# Side-chain swaps in a minibinder against a metallophosphoesterase

## The starting design and its pose

The starting design was a 63-residue helical minibinder directed at a metallophosphoesterase from the Rhizobium/Agrobacterium group. All structures and binding effects described here were predicted by computation, and none was measured.

Target sequence: MEYDIIGDIHGHSGPLVRLLADLGYVERAGAFRSPDPNRMAVFLGDIIDRGPDQLGSIDIVRRMMDAGTALCLMGNHEHAAIGWLLPDPLNPGEFMRVHSDKNFRQHRVFLGEIGSDASLKNELSRWMESLPIYLDLPGIRCVHACWQPDVIDDIRRLSHGTGLLAGQVLFDSYRNGHETRDLIDTAIRGREVELPEGVSFVDSDGVERDKSRVRWWGGETPEKLRDLIVDDIETDADIDATSIFVNLDDPDPRPVFFGHYWMQGSPRLMTHKAACLDFSVAAGGELCAYSWRGEPVLNPDNLSWVSNRLQVQHGVKFG

Starting binder: MTEEELYKFVSKHTRYIDKPDFEFFLKAYNSGDLDEAIDFIVFVSDYDDLTDDSLREIIKALR

Predicted complex (target, then binder):
Amino acid sequence: MEYDIIGDIHGHSGPLVRLLADLGYVERAGAFRSPDPNRMAVFLGDIIDRGPDQLGSIDIVRRMMDAGTALCLMGNHEHAAIGWLLPDPLNPGEFMRVHSDKNFRQHRVFLGEIGSDASLKNELSRWMESLPIYLDLPGIRCVHACWQPDVIDDIRRLSHGTGLLAGQVLFDSYRNGHETRDLIDTAIRGREVELPEGVSFVDSDGVERDKSRVRWWGGETPEKLRDLIVDDIETDADIDATSIFVNLDDPDPRPVFFGHYWMQGSPRLMTHKAACLDFSVAAGGELCAYSWRGEPVLNPDNLSWVSNRLQVQHGVKFG
Amino acid sequence: MTEEELYKFVSKHTRYIDKPDFEFFLKAYNSGDLDEAIDFIVFVSDYDDLTDDSLREIIKALR
């Protein structure tokens, strides 16, 4: 099986249709299909929130899944939306994700598209619950944000090999302080570390930072802190990565695909075995795919993308 | 606020916003679409760390 891996969509159905067409997919019997029967799509999650057509984006992905021409991961936005909709059995009248003003704004457009349709709300929540946290496929690995081997192994045990959040595991994934929540947050939100106290850390914008995202995709734990962190953070101190107590060693030679990280600029590989396919479509960037054909070493010529810059909104022109 | 002050303020409350992201935000802000500008900040924060207190501070500063 060969795969077209597609990054965060965030309700941008127009770019999605264009990208699928550029990849050679055709709509037949209500679903996009490759003319090659040995080829299917893998969606990395974050189908919802922000964009102008979230229900249409869901419909495209679901119909492809139902037709057997796509797989789809749970992104952090789907996990959050499930929790927004899911009553808390221990606290009647409350939800697994608190109905704060911030959380409402995160889902405002998605909830607006659903409106007051309780049947659709239930249908979409059940569909999002059906999405696995990881995909361990022949020749490749897919996760929304972070493939840390021990975290994925623990999720595999909790989900009985399915990657699905079901029953008590789903509820536990929202509980503050619960180890299940820590595992799921790592997989779908990424790994973060607190920066050492007593040293000033300043990002490229002049803002002092006390934590940073982890560059987990290198295959090894780096020796220096500057090589461990994603963010462009500067310090006067030359700090060893061992001060952070993180193990990122990953002996698996198979390529890994992820999204989430809101990359900027032209689509590119992270390493010869790792690709982030989130190039900020929701901010006028690119909807990106990688076409994997069995290669053990990733080839940047297999990246494809469509620009969202031509979308005119609020008087802004993209170009 | 000046654009420079606004950039520092937004950067304090978001994760890893660069100049193109800020220009996208600034266009929404300057057009008077404050809901769009605020929704963008919430979207790019993408962690549970943005609190309702921080959101209130952001709204107050942008008005």
């Amino acid at each position: 099986m060969e795969y077209d891996i597609i990054g965060d969509i965030h309700g941008h159905s127009g770019p999605l249709v264009r990208l699928l067409a550029d990849l050679g997919y055709v709509e037949r019997a209500g679903a996009f299909r490759s003319p090659d029967p040995n080829r299917m799509a893998v969606f990395l999650g974050d189908i919802i929130d922000r964009g102008p057509d979230q229900l249409g984006s869901i419909d495209i992905v679901r119909r492809m899944m139902d037709a057997g021409t796509a797989l789809c991961l749970m992104g952090n936005h789907e996990h959050a939306a499930i929790g927004w909709l899911l009553p808390d059995p221990l606290n009647p009248g409350e939800f697994m994700r608190v109905h704060s003003d911030k959380n409402f704004r995160q889902h405002r457009v998605f909830l607006g598209e659903i409106g007051s349709d309780a049947s659709l709300k239930n249908e979409l929540s059940r569909w999002m619950e059906s999405l696995p946290i990881y995909l361990d496929l022949p020749g490749i690995r897919c996760v929304h944000a972070c493939w840390q081997p021990d975290v994925i192994d623990d999720i595999r045990r909790l989900s009985h090999g399915t990657g699905l959040l079901a029953g008590q595991v789903l509820f536990d994934s929202y509980r503050n302080g619960h180890e299940t929540r820590d595992l799921i947050d790592t997989a779908i939100r990424g790994r973060e570390v607190e920066l050492p106290e007593g040293v000033s850390f300043v990002d490229s914008d002049g803002v002092e930072r006390d934590k940073s995202r982890v560059r987990w995709w290198g295959g090894e734990t780096p020796e220096k802190l500057r090589d461990l962190i994603v963010d462009d953070i500067e310090t006067d101190a030359d700090i060893d990565a061992t001060s952070i107590f993180v193990n990122l060693d990953d002996p698996d030679p198979r390529p890994v695909f992820f999204g989430h990280y809101w990359m900027q600029g032209s689509p590119r590989l992270m390493t010869h075995k790792a690709a982030c396919l989130d190039f900020s479509v929701a901010a006028g960037g690119e909807l990106c795919a990688y076409s994997w054909r069995g290669e053990p070493v990733l080839n940047p010529d297999n990246l494809s993308w469509v620009s969202n810059r031509l979308q005119v909104q609020h008087g802004v022109k993209f170009g | 606020m000046t654009e420079e002050e606004l950039y520092k303020f937004v950067s304090k409350h978001t994760r890893y916003i660069d100049k193109p992201d800020f220009e996208f935000f600034l266009k929404a802000y300057n057009s008077g679409d404050l809901d769009e500008a605020i929704d963008f900040i919430v979207f790019v924060s993408d962690y549970d760390d943005l609190t309702d207190d921080s959101l209130r501070e952001i709204i107050k500063a942008l008005r």

The binder lay across a site made largely of loops, and its third helix supplied much of the contact. From that helix, F43 packed against target H10, R50, H77, W262 and A282, with F40, V42 and V44 filling the surface nearby. The helix also presented acidic side chains to target arginines: E36 to R50, D35 to R105, and D39 to R105 and R108.

On one flank, binder D21 hydrogen-bonded to target W262 and Q264, while F24 rested on target A283. On the other, binder D52 and L55, in the fourth helix, met the target helix bearing D101 and K102. Each variant was made from, and compared with, the parent sequence, meaning the best design up to that point.

## D18A + E36D

The D18A + E36D variant was predicted to associate with the target more readily than the starting design, and became the parent sequence. In a binder loop, A18 gave up the packing of D18 on target Q264. The shorter D36 kept the salt bridge to target R50 and added a backbone hydrogen bond with it. Closer engagement of this arginine may have helped, although the two swaps were not separated.

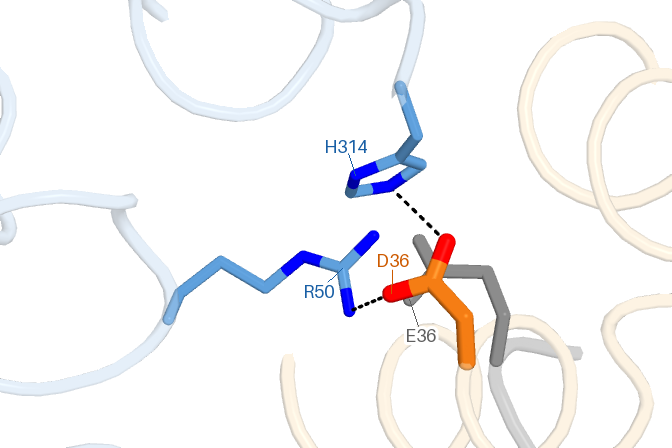
E36D beside target R50 and H314, with the old side chain gray, the new one orange and target residues blue. Throughout, dashed lines are the polar contacts of just the one model drawn; a bond that most other predictions lack is treated as absent in the text.

## P20A + D21Y

With P20A + D21Y, the binder ended up with worse predicted binding, and neither swap was kept. In the second helix, A20 packed on target Q264, which the proline had only grazed. Y21 lay against target W262 and Q264 but lacked the aspartate's hydrogen bonds to them. Losing those polar contacts may have outweighed the added packing and the new contacts elsewhere.

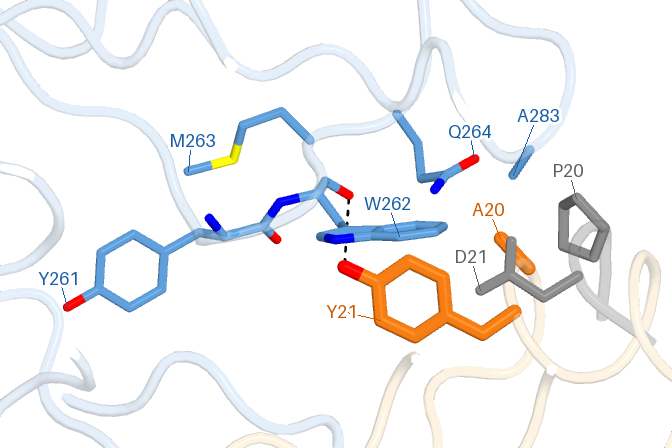
P20A and D21Y near target W262, Q264 and A283.

## A28I

After A28I, the complex was expected to form more readily, so the swap joined the parent sequence. The alanine, in the second helix, had no lasting contact with the target, and the isoleucine only brushed target R50. Elsewhere, binder R15 ceased to sit near the like-charged target K211. The larger hydrophobic side chain may have steadied the binder's own packing, but the contacts did not establish a cause.

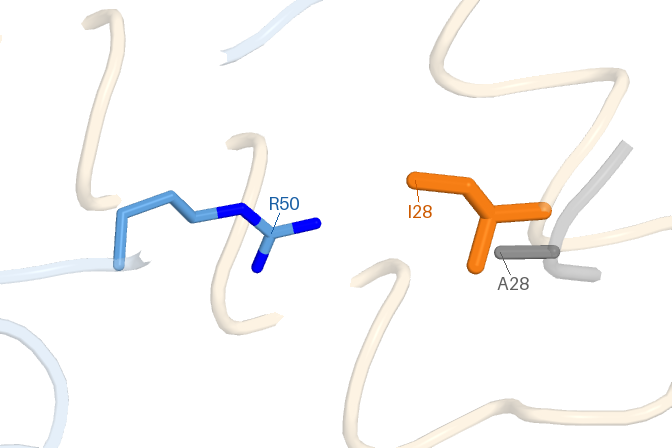
A28I beside target R50.

## D36Y

The binder bearing D36Y fell far short of the parent sequence in predicted binding and was discarded. Tyrosine packed on target R50 but could not replace the aspartate's salt bridge. Since both glutamate and aspartate had formed that bridge, the large loss suggested that the position needed a negative charge more than additional contact area.

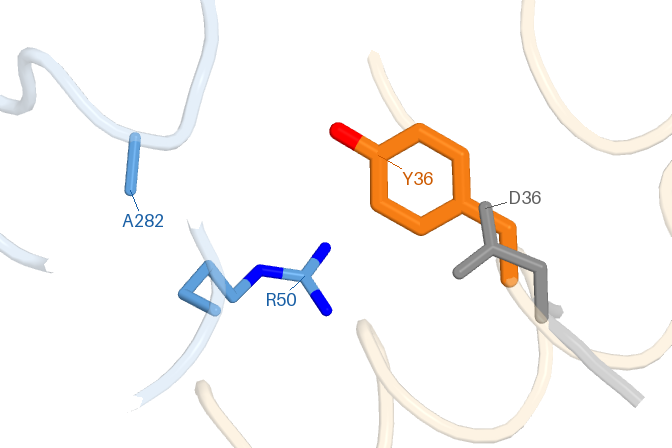
D36Y with target R50 and A282.

## I38E

The I38E variant was modelled as associating far less readily than the parent sequence, which retained its isoleucine. I38, in the third helix, had packed on target R105. Glutamate did so too and formed a salt bridge, but binder D35 lost its own bridge to the same arginine. The swap thus appeared to relocate an ion pair while sacrificing a hydrophobic side chain and crowding an already acidic helix.

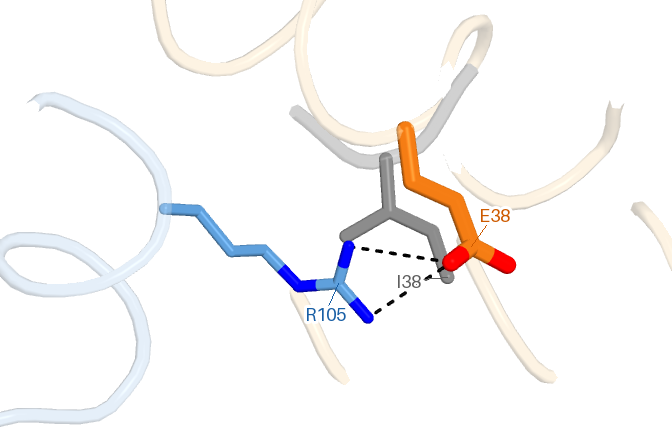
I38E against target R105.

## D35Y + I59E

As for D35Y + I59E, predicted binding worsened, and both swaps were dropped. Y35 exchanged the aspartate's salt bridge to target R105 for a backbone hydrogen bond and packing on target R105 and R108. In the fourth helix, E59 bridged to R105, which the isoleucine had scarcely reached. Binder D21 also lost its hydrogen bond to target W262. Supplying the acid from another position apparently did not compensate, though either swap could have been responsible.

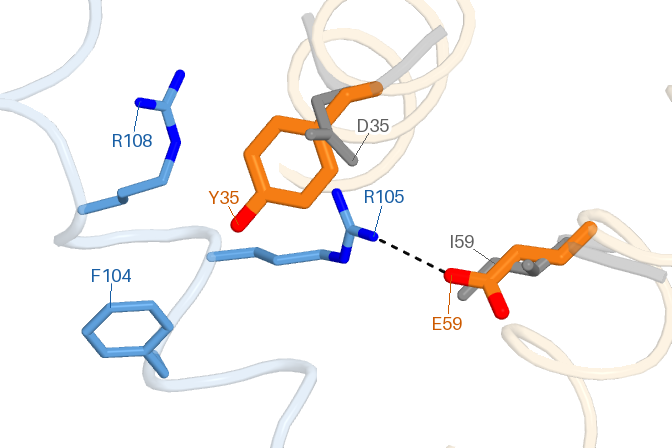
D35Y and I59E near target F104, R105 and R108.

## D46R + D52R

Once the binder carried D46R + D52R, its complex was predicted to form far less readily, and the pair was rejected. Binder D46, in a loop, had hydrogen-bonded to target N76 and, through backbone, to R189. Binder D52 had hydrogen-bonded to the backbone of target D101 and K102. The variant could not be placed reliably, so its contacts were unknown. Two charge reversals facing a site rich in basic residues plausibly introduced repulsion.

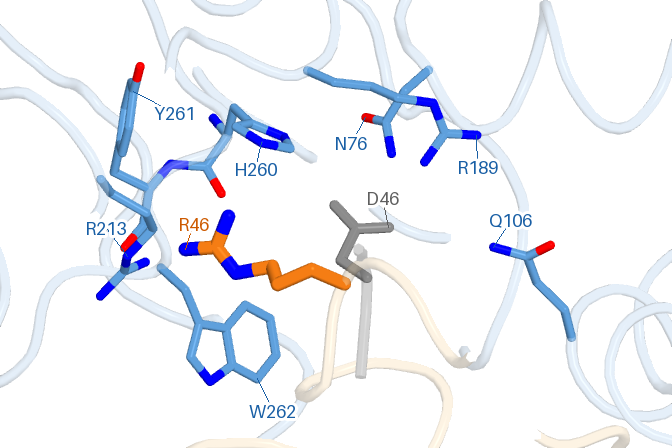
D46R, with the variant laid onto the earlier design's pose, among target N76, R189, R213 and W262.

## D35S + F43Q

The binder with D35S + F43Q greatly underperformed the parent sequence in the predictions and was set aside. D35 had paired with target R105, and F43 had been packed among target H10, D49, R50, H77, W262 and A282. No dependable pose emerged for the variant. Removing a charge and the central aromatic ring together probably took away too much, but their separate costs remained unknown.

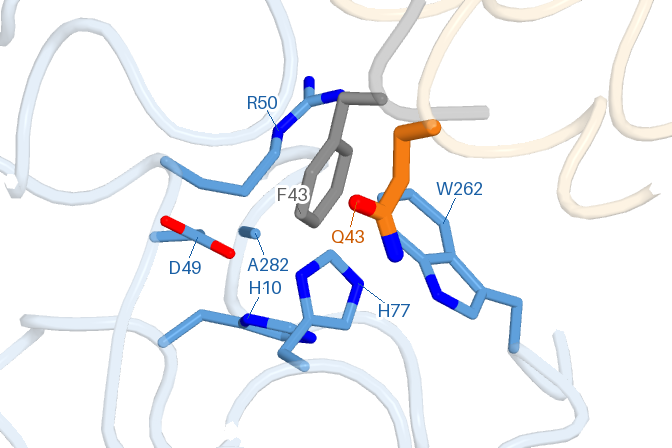
F43Q among target H10, D49, R50, H77, W262 and A282.

## Y16Q + F43Y

Association was computed to be less favorable for Y16Q + F43Y, leaving the parent sequence unchanged. In a binder loop, Q16 packed on target V202 in place of the tyrosine's marginal contact with target D231. Y43 stayed in the phenylalanine's pocket but lost contact with target D49 and W262. The pocket may have accommodated the extra hydroxyl poorly, although Y16Q could also have contributed.

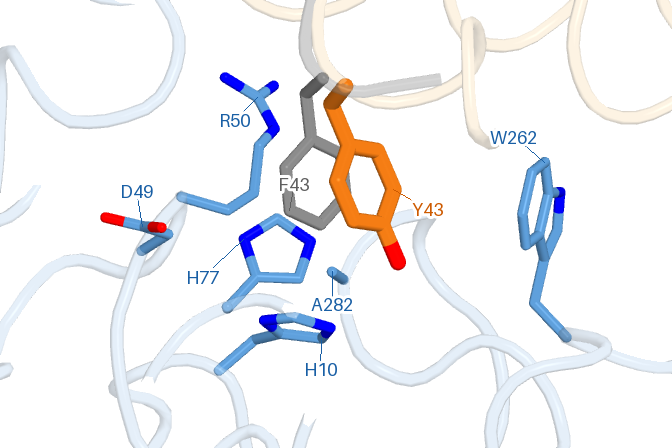
F43Y in the pocket lined by target H10, D49, R50, H77, W262 and A282.

## Y16E + D48Y

With Y16E + D48Y, the binder was expected to bind worse, and neither swap was adopted. E16 placed a negative charge near target E234. Binder D48, also in a loop, had formed salt bridges with target R97, K102 and R189, whereas Y48 found no stable partner. Binder T14 additionally lost a backbone hydrogen bond to target R209. Both swaps seemed electrostatically unfavorable, one adding repulsion and the other removing attraction.

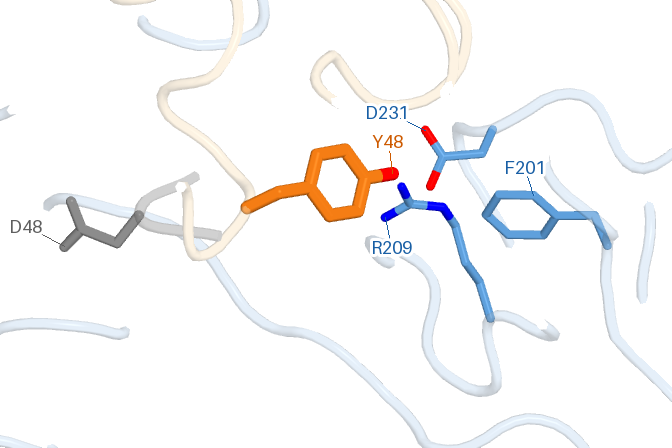
D48Y, with the old binder laid onto the new pose, shown with target F201, R209 and D231.

## I28F + D52N

Following I28F + D52N, the modelled complex formed far less readily, and the variant was abandoned. I28 had made only light contact with target R50, while D52 had packed on target D101 and hydrogen-bonded to the backbone there. The variant's pose was too uncertain to interpret. Asparagine would have removed the like-charge pairing with D101, but it accepts backbone hydrogen bonds less strongly than aspartate. Alternatively, phenylalanine may have been too bulky at position 28.

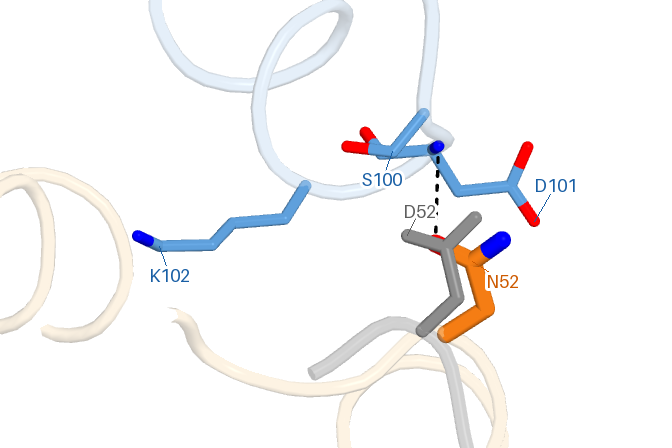
D52N beside target S100, D101 and K102.

## D21H + F24Y

The binder bearing D21H + F24Y outperformed the parent sequence in predicted binding and replaced it. H21 still packed on target W262 and hydrogen-bonded to target S280 instead of W262 and Q264. Y24 extended the phenylalanine's contact with target A283 to G284 and L310, and binder Y16 gained packing on target F201. Unlike the earlier Y21, histidine combined ring packing with a hydrogen bond, which may have suited this partly polar surface. Neither swap was tested alone.

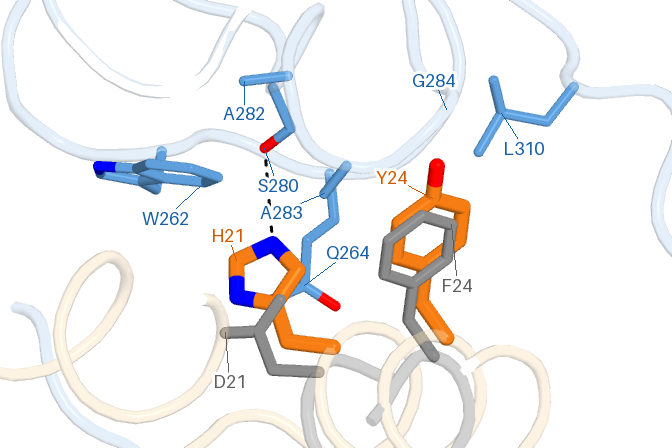
D21H and F24Y near target W262, Q264, S280, A283, G284 and L310.

## Y24F + D36E

The Y24F + D36E variant, which restored two starting residues, was predicted to associate less readily and was not retained. F24 still packed on target A283 and G284 but touched V312 rather than L310. E36 preserved the salt bridge to target R50. These modest differences, with some rearrangement around binder R15 and Y16, gave no clear explanation. The result favored Y24 and D36 as a pair without showing which mattered more.

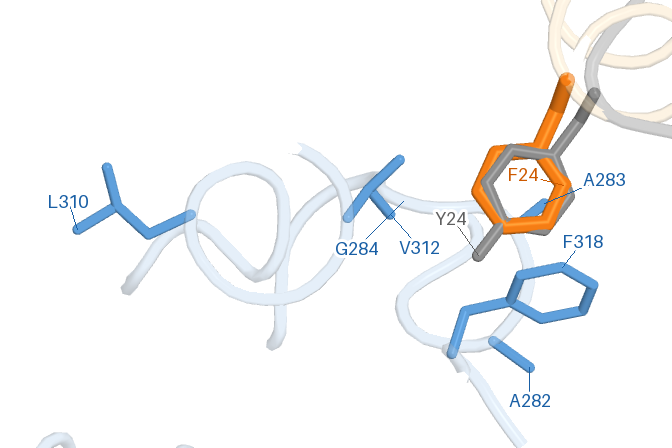
Y24F beside target A283, G284, L310 and V312.

## R15Y + F43L

For R15Y + F43L, computed binding ended up worse, and the parent sequence stood. Y15, in a loop, lost the arginine's salt bridge to target E192 and made a backbone hydrogen bond with target R209. L43 reached only target R50 and W262, leaving H10, D49, H77 and A282 untouched. Leucine seemed too small to fill the pocket, though the lost ion pair may have shared the cost.

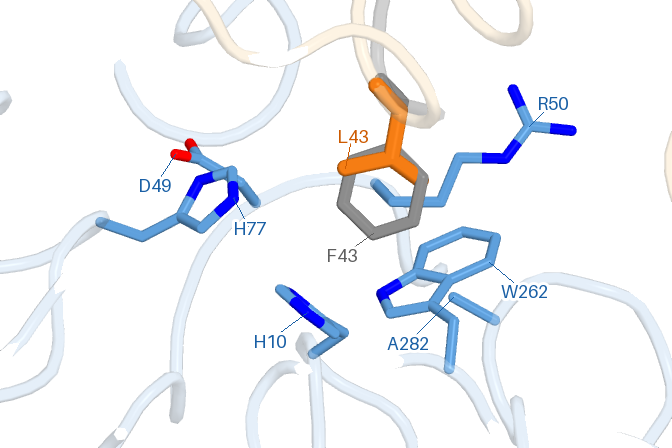
F43L among target H10, D49, R50, H77, W262 and A282.

## L55Q

With L55Q, the complex was predicted to form far less readily, so leucine was kept. L55 had packed against target D101, K102 and R105, all of which glutamine merely skimmed. Contacts around binder D46 and Y47 also shifted. Despite their charged tips, lysine and arginine have long hydrocarbon stems, which probably favored a hydrophobic partner here. Leucine may also have supported the binder's fold.

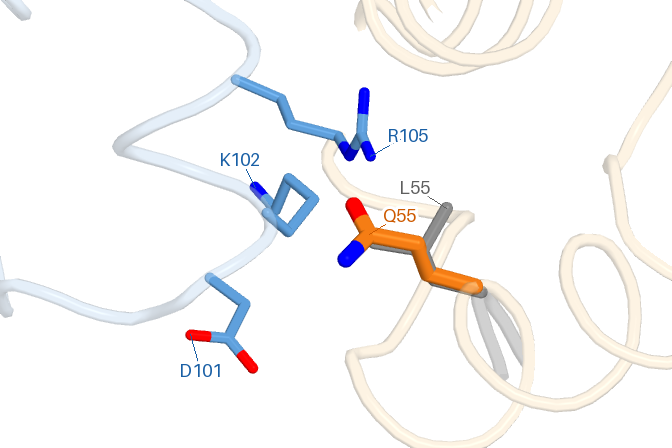
L55Q facing target D101, K102 and R105.

## V10I

The binder carrying V10I surpassed the parent sequence in predicted binding, and the swap was adopted. Neither side chain at this first-helix position made sustained contact with the target. Elsewhere, binder Y47 left target R97 and K102 and packed on R213, while binder D46 lost its unfavorable proximity to target E192. The effect was presumably indirect, perhaps arising from internal packing that repositioned this loop.

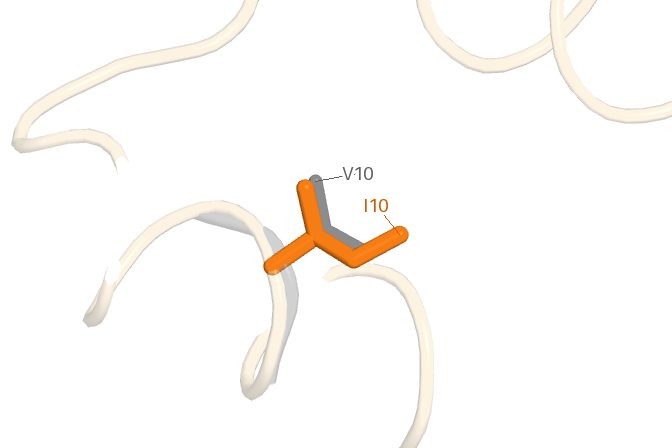
V10I, with no target residue close enough to be drawn.

## The resulting design

The best design overall combined V10I + D18A + D21H + F24Y + A28I + E36D. It was predicted to bind far better than the starting design, and its interface was modelled with confidence. In that model, binder H21 hydrogen-bonded to target Q264, and binder D46 formed a salt bridge with target R213.

Final binder: MTEEELYKFISKHTRYIAKPHFEYFLKIYNSGDLDDAIDFIVFVSDYDDLTDDSLREIIKALR

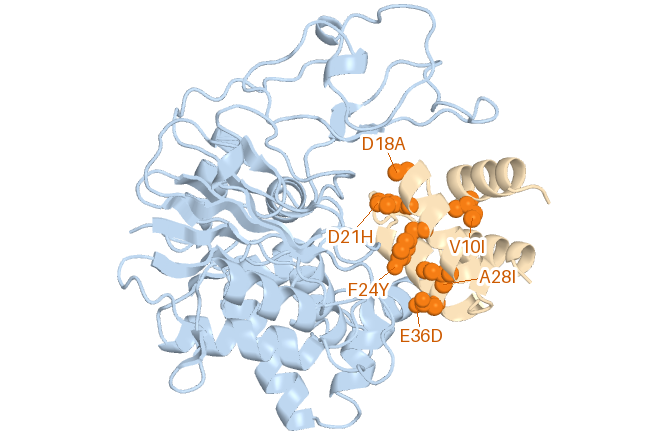
The whole final complex, with the target pale blue, the binder pale orange and side chains differing from the start as orange spheres.

## What the target wants from a binder

The predictions favored a hydrophobic center surrounded by well-placed acids. Binder F43 filled the pocket around target H10, R50, H77 and W262, supported by F40, V42 and V44. Every variant replacing it fared worse, although each carried a second swap. Single swaps gave firmer evidence for an acid at binder position 36, facing target R50, and for hydrophobic side chains at 38 and 55, along the target helix from D101 to R105.

The favored design also kept binder D35 and D39 against target R105 and R108, D48 among target R97, K102 and R189, D52 at the backbone of target D101 and K102, and R15 opposite target E192. Rings with polar groups, H21 and Y24, were favored together along target W262, Q264 and A283. Isoleucines at binder positions 10 and 28 helped with little or no direct contact.

The predictions argued against trading salt-bridging aspartates for aromatic bulk, reversing their charge, or making the hydrophobic contacts polar, even where a new salt bridge resulted.